Designing a minibinder for a four helix bundle protein

The target is a four helix bundle protein from Paracoccaceae.

Target sequence: MLDLKSQLSQLKRPKLLVRAASLGQKDYRRKVHLNRVLGGNVPAKASAILIQLCDLENHQNSLRKTRDAAYSAARHVEILIALIAESQRFANHSG

Starting binder: DLFFTEEELKEALKEIYEEALKKILKKKEHLSEKEIIIIFIDVVDSYPDSEEIWDFMDENEEIYQEYIKELIKVSKEKAEEE

Predicted structure:
Amino acid sequence: MLDLKSQLSQLKRPKLLVRAASLGQKDYRRKVHLNRVLGGNVPAKASAILIQLCDLENHQNSLRKTRDAAYSAARHVEILIALIAESQRFANHSG
Amino acid sequence: DLFFTEEELKEALKEIYEEALKKILKKKEHLSEKEIIIIFIDVVDSYPDSEEIWDFMDENEEIYQEYIKELIKVSKEKAEEE
Repeated sequence: MLDLKSQLSQLKRPKLLVRAASLGQKDYRRKVHLNRVLGGNVPAKASAILIQLCDLENHQNSLRKTRDAAYSAARHVEILIALIAESQRFANHSG
Repeated sequence: DLFFTEEELKEALKEIYEEALKKILKKKEHLSEKEIIIIFIDVVDSYPDSEEIWDFMDENEEIYQEYIKELIKVSKEKAEEE
């Protein structure tokens, strides 16, 4: 079973983008970050949080690949920070 | 549709580094390593052939890693002088 960082590499996310998100892990503040990324109505369930973060990440990556003007590398990194952190949190509770 | 040579891609990365350096030196606030990398990414994405540059970067990490290290070093030195 691949971890999320390996999955992102396999899905052709740029390695430097993933590195930026990895560097942000040490400053991740769960409540503040999730509220910022998810827009204030953070779901209670861990699985719902992960689904919403995955949807947001996929949307940002689509904007990046099409060079859409709405793309923001800063926002993409913030979503990835939360996604990696919440995925690790979820895996730890399952394990 | 034209392929870029390895030398042209290396030159583009050098130009990207120089542009990122200018942006970092113009910033008034302290920049984290994450923020420095985001600036570099934004400069890469400003190129019309950015996808080819991204592919080259993913295959040649050592080339741009030294640029990132230098940008971080310069940013730290700037913050310490102020």

The structures and binding changes described here are computed predictions, not experimental observations.

The Y64R mutant probably binds about as strongly as the starting design, which serves as the reference. In the binder's fourth helix, Y64 rests against target L16. Arginine reaches both L16 and its neighbor K15, but binder I41 and E61 lose their packing against those residues, so the gain and losses may cancel.

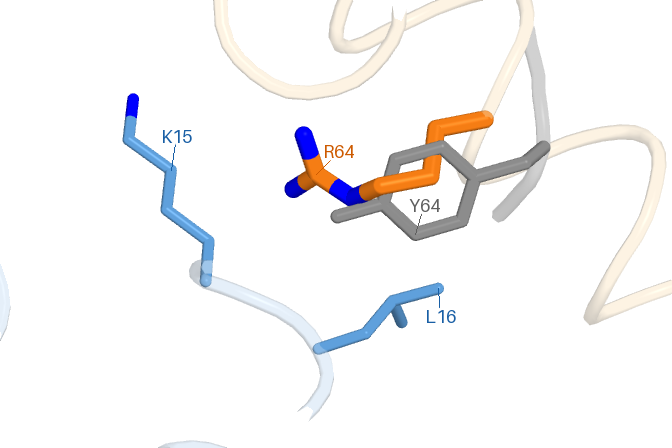
Y64R beside target K15 and L16, with the old side chain in gray, the new one in orange and target residues in blue. Each close-up shows one of several predicted models, with close polar atoms joined by dashes; only those that persist from model to model count as bonds in the text.

Taken together, I37L, I41L and E51R appear binding-neutral in the model. In the binder's second helix, both leucines keep the isoleucines' contacts, and L37 adds target L23. In the third helix, E51R gives up a salt bridge to target R64. Other contacts shift too, so the tie could hide offsetting effects.

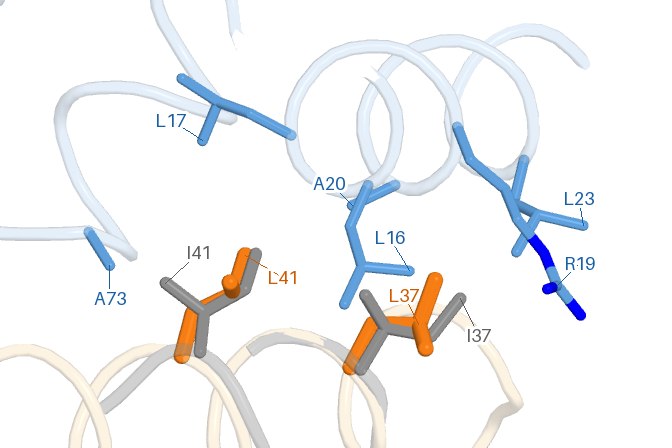
I37L and I41L with target L16, L17, R19, A20, L23 and A73.

The predicted outcome of I37V, D45L and Y64E is a complex of about the same stability. The shorter V37 keeps target L16 and A20 but no longer reaches R19. L45, in the second helix, trades a backbone hydrogen bond to target R67 for packing against target Y71, while E64 largely lets go of L16.

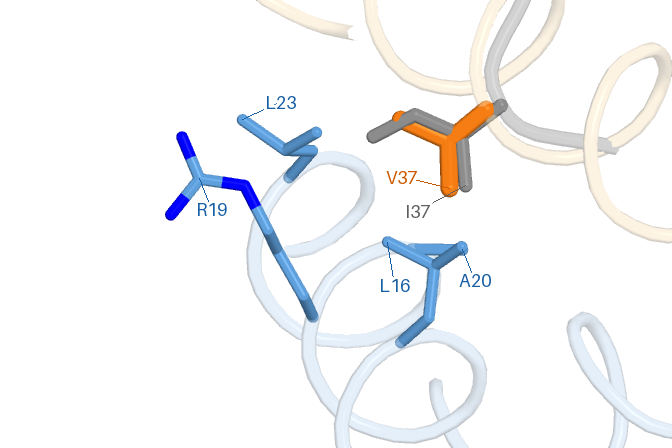
I37V with target L16, R19, A20 and L23.

With I41Q, the binder is expected to bind far less tightly. I41 sits against target L16 and L17. Glutamine keeps both contacts and even adds a hydrogen bond to the L16 backbone. That bond probably cannot repay the cost of taking a polar amide out of water and placing it against leucines.

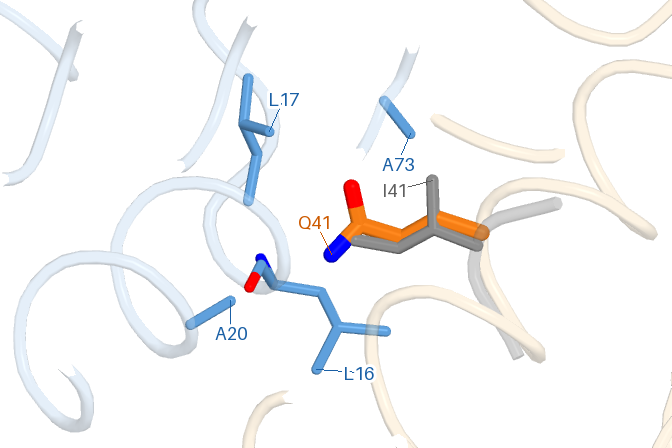
I41Q with target L16, L17, A20 and A73.

The D42I mutant's engagement with the target is predicted to fade sharply. D42, in the second helix, only grazes target A73, yet with isoleucine there the binder can no longer be placed reliably on the target. So faint a contact does not explain the loss.

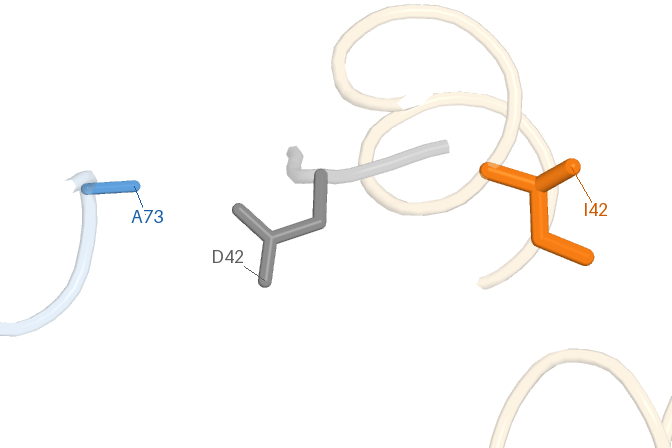
D42I, laid onto the reference's pose, near target A73.

The mutant combining E33M, E61K and Y64I probably binds far less strongly in the model. M33, in the second helix, gains packing against target L23, and I64 stays on target L16, though binder W54 leaves it. In the fourth helix, E61K replaces a salt bridge to target K15 with a like charge. Repulsion is plausible, but no single substitution can be blamed.

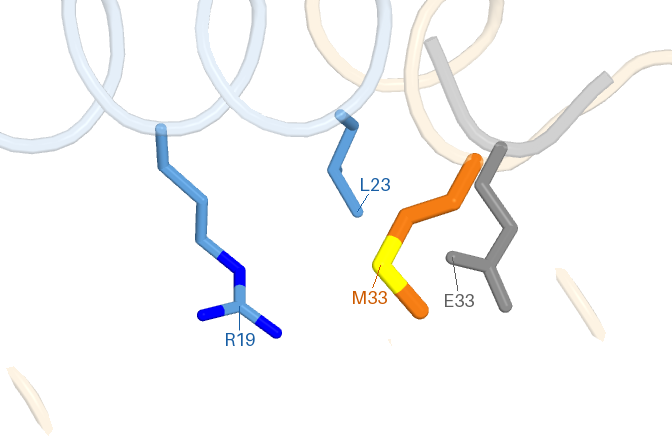
E33M with target R19 and L23.

As a group, E33Y, S50P and E51R appear to strongly disfavor predicted binding. Y33 stays at the fringe of target L23. In the third helix, P50 touches target R67 but cannot make serine's hydrogen bond to it, and R51 loses the salt bridge to target R64. Since E51R appeared earlier in a neutral mutant, the charge reversal may not be the whole story.

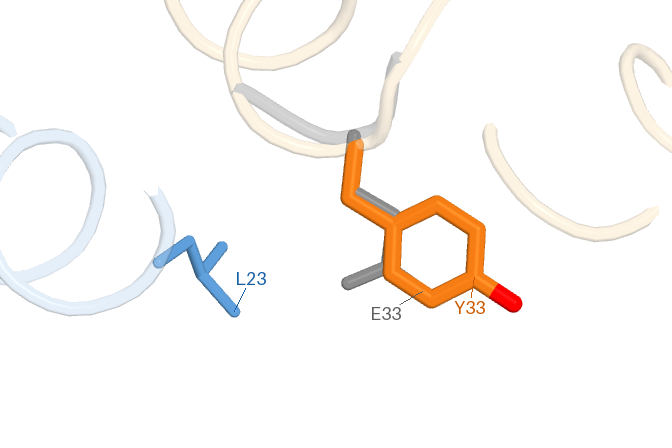
E33Y beside target L23.

D58V is computed to destabilize the complex greatly. D58, in the third helix, lies against target K15 and hydrogen bonds with it, using both its own backbone and the lysine's. Valine keeps no lasting contact, and binder W54 also slips off target L16. This suggests that the aspartate anchors this part of the interface.

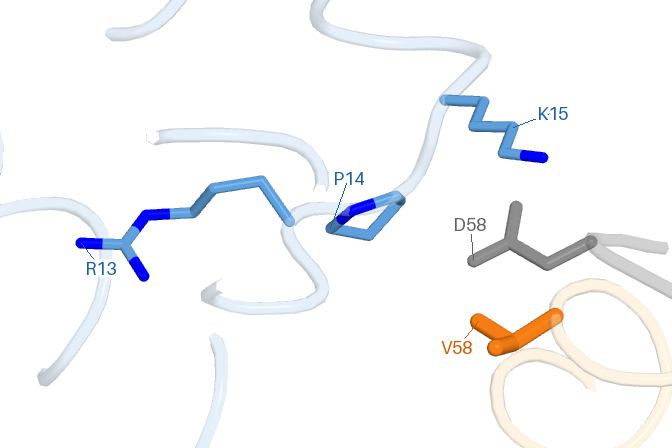
D58V with target R13, P14 and K15.

With Y64A, the binder is expected to bind about as tightly as the reference. Alanine scarcely reaches target L16, and binder I41 also loses its contact with that leucine. The tyrosine ring therefore seems dispensable, even though it sits at the interface.

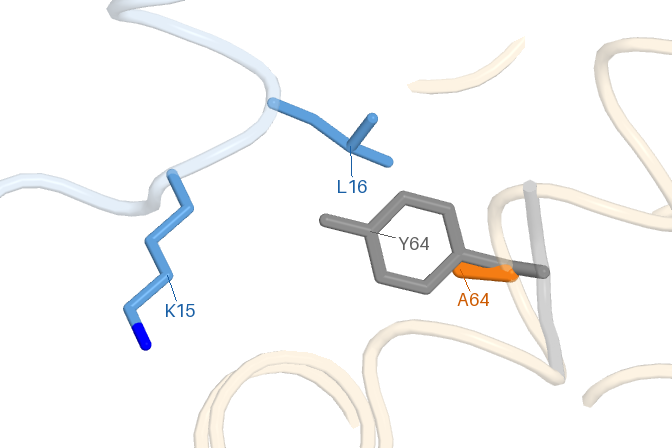
Y64A with target K15 and L16.

For the mutant carrying D42T, S50F and D58G, modelled engagement falls steeply. T42 remains marginal to target A73, F50 swaps a hydrogen bond to target R67 for packing, and G58 loses the hold on target K15. The result fits the lesson of D58V, although the other substitutions may contribute.

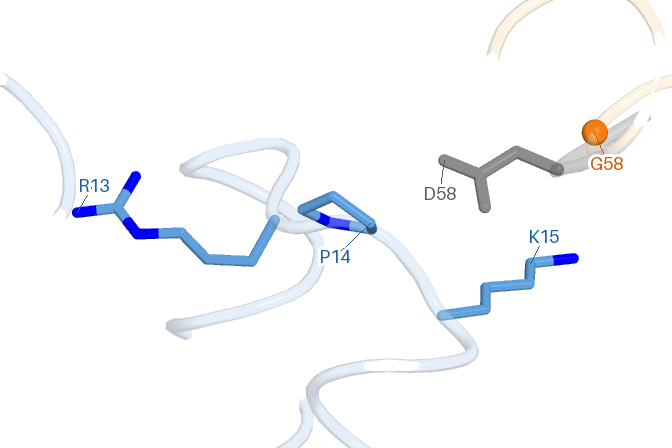
D58G with target R13, P14 and K15.

The Y64K mutant is predicted to bind far less strongly. Lysine still lies against target L16, but binder D58 loses its hydrogen bonds and packing with target K15. Alanine and arginine are both tolerated here, so neither the missing ring nor positive charge alone accounts for the drop. The indirect disruption of D58 is a likelier cause.

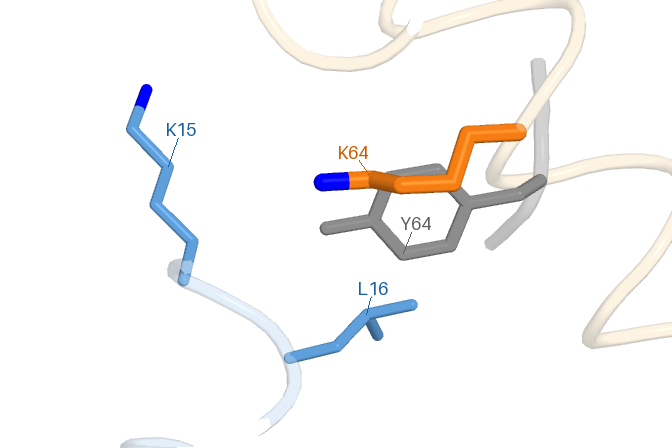
Y64K with target K15 and L16.

Taken together, D45Y, Y47I and Y64S appear neutral for predicted binding. Y45 spreads across target R64, R67 and Y71 and hydrogen bonds to the backbone of target L63 and D68. In the binder's loop, I47 keeps its backbone bond to R67. Meanwhile, binder S64 and W54 lose target L16. A richer set of contacts at position 45 brings no net gain in this combination.

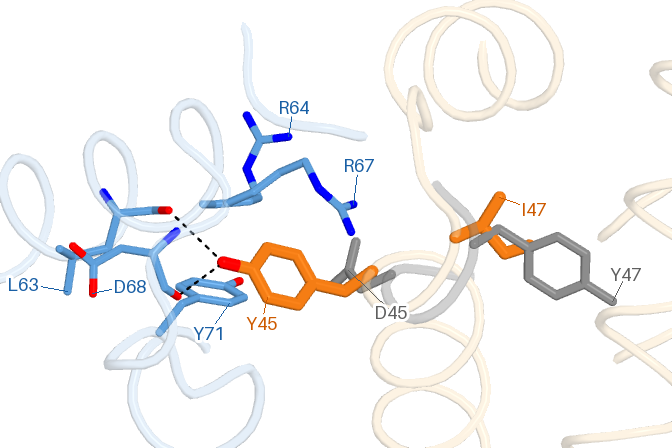
D45Y and Y47I with target L63, R64, R67, D68 and Y71.

The computed outcome of I37M is essentially unchanged stability. Methionine keeps target L16, R19 and A20 and extends to L23, while binder K34 loses its contact with A20. A longer nonpolar side chain seems to fit here without helping.

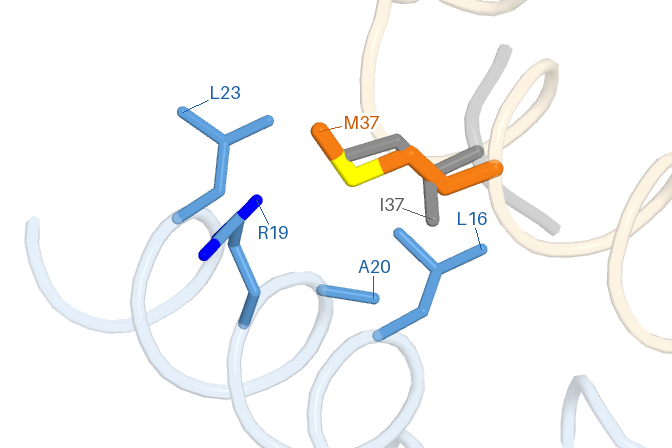
I37M with target L16, R19, A20 and L23.

With E61Q, the binder is expected to hold on about as tightly. The neutral amide gives up the salt bridge and packing with target K15, and binder D58 loses the bond from its own backbone while keeping its other contacts. The salt bridge looks expendable, at least when a similar polar side chain takes over.

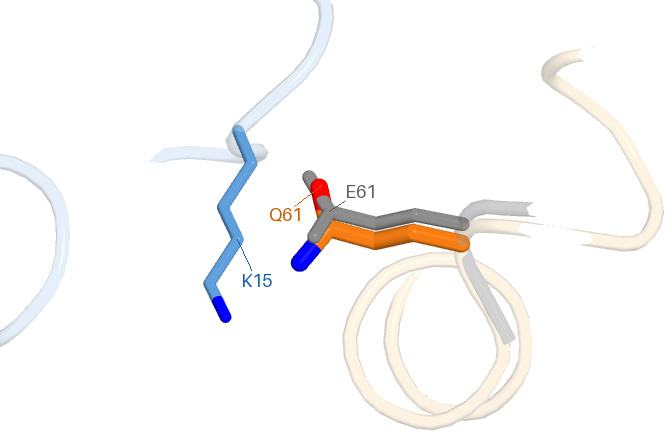
E61Q beside target K15.

The I37V mutant's engagement with the target is predicted to intensify, and it becomes the reference. Valine keeps target L16 and A20 and drops R19, while binder K34 leaves A20. The contacts alone do not explain a gain, but a compact, branched side chain may fit more comfortably. Earlier, its companions D45L and Y64E may have masked the benefit.

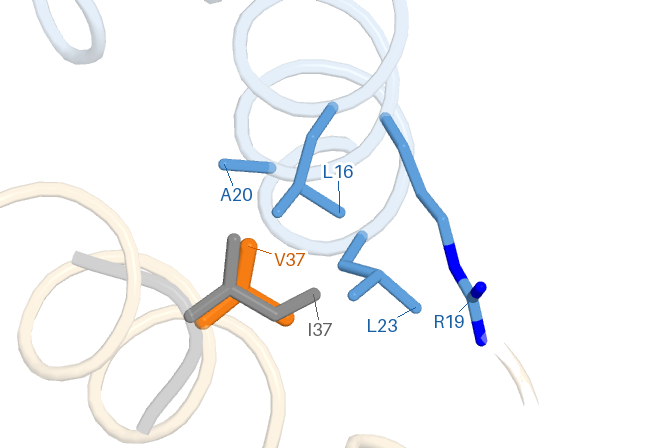
I37V among target L16, R19, A20 and L23.

Built on this reference, the Y47K mutant probably binds just as strongly in the model. This loop position hydrogen bonds to target R67 through its backbone, which lysine supplies as well as tyrosine does. The reference keeps Y47.

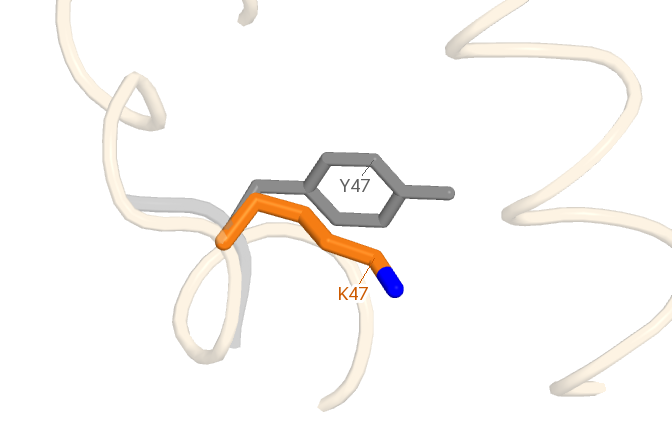
Y47K, with no target residue close enough to be drawn.

In combination, E33R, D42N and D58N appear to strongly disfavor predicted binding. In the reference, E33 rests on target L23, D42 skims A73, and D58 holds P14 and K15. The mutant has no dependable bound arrangement, so its contacts cannot be read. Every substitution removes a negative charge, which may suit this arginine- and lysine-rich site poorly.

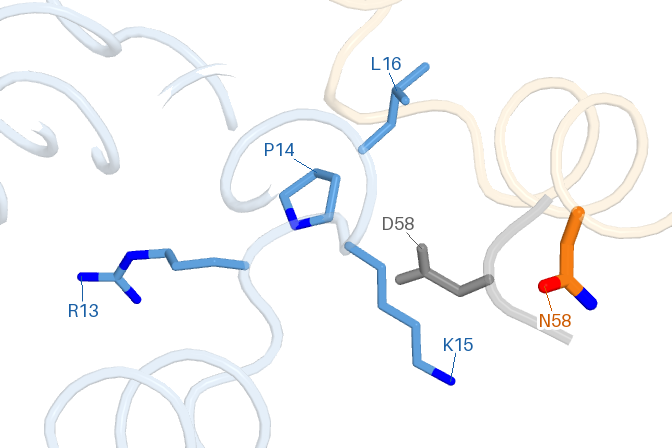
D58N, laid onto the reference's pose, with target R13, P14, K15 and L16.

D45L, S50D and W54F together are computed to stabilize the complex, and they join I37V in the reference. Where D45 only brushed the target, L45 packs against target R64 and Y71 and makes a backbone hydrogen bond to R67. D50 turns serine's hydrogen bond with R67 into a salt bridge. F54 keeps target P14 but releases L16, which binder M57 now touches. Added nonpolar packing and charge pairing plausibly both help, but none of these substitutions is tested alone.

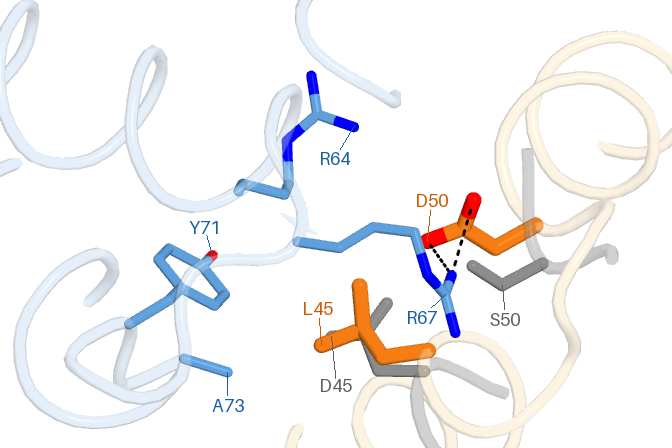
D45L and S50D with target R64, R67, Y71 and A73.

With L45M, D58S and E61I, the binder is expected to bind far less tightly than that reference. M45 preserves leucine's contacts. S58 still touches target K15 but loses target P14 and the bond to the K15 backbone, and I61 forfeits the salt bridge. The lost contacts point to the region around K15, without isolating a culprit.

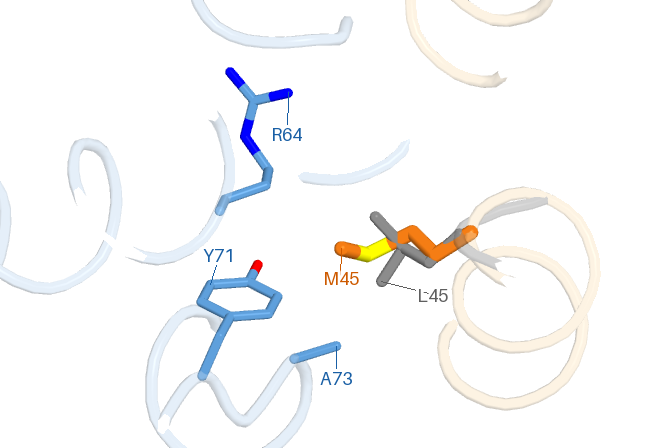
L45M with target R64, Y71 and A73.

The best design overall carries I37V, D45L, S50D and W54F. It is predicted to bind better than the start, and its interface is modelled with confidence.

Final binder: DLFFTEEELKEALKEIYEEALKKILKKKEHLSEKEIVIIFIDVVLSYPDDEEIFDFMDENEEIYQEYIKELIKVSKEKAEEE

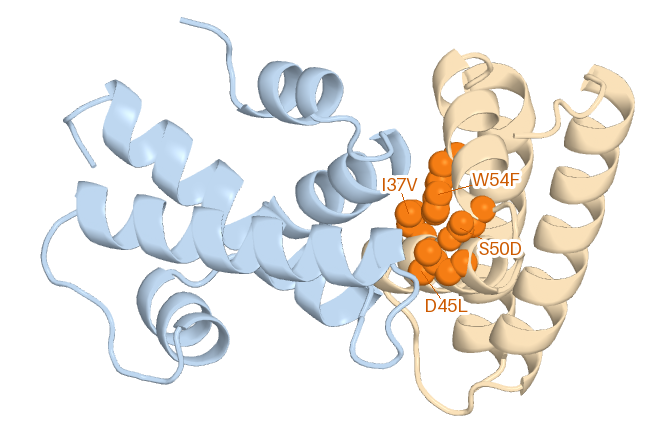
The final complex, with the target in pale blue, the binder in pale orange and the side chains that differ from the start as orange spheres.

The predictions favor a binder that covers target L16, L17 and A20 with nonpolar side chains. Binder V37, F40, I41 and M57 do this, while I38 and K34 extend the interface over target A74, V77 and E78. Position 37 does best with a small valine, and position 41 appears to need a hydrophobic residue, even when a polar one offers a hydrogen bond.

Around that patch, the predictions favor acidic residues facing the target's basic ones. Aspartate at binder position 58, against target P14 and K15, has the strongest support, since every mutant that replaces it fares far worse. Binder D50 and E51 pair with target R67 and R64, with L45 against target Y71 and F54 against target P14, though the evidence for these comes only from combinations.

Binder positions 47 and 64 are more forgiving, and position 61 accepts glutamine. The changes to avoid are glutamine at 41, replacing D58 or disturbing it indirectly as lysine at 64 does, and replacing D42, which seems to matter despite hardly meeting the target.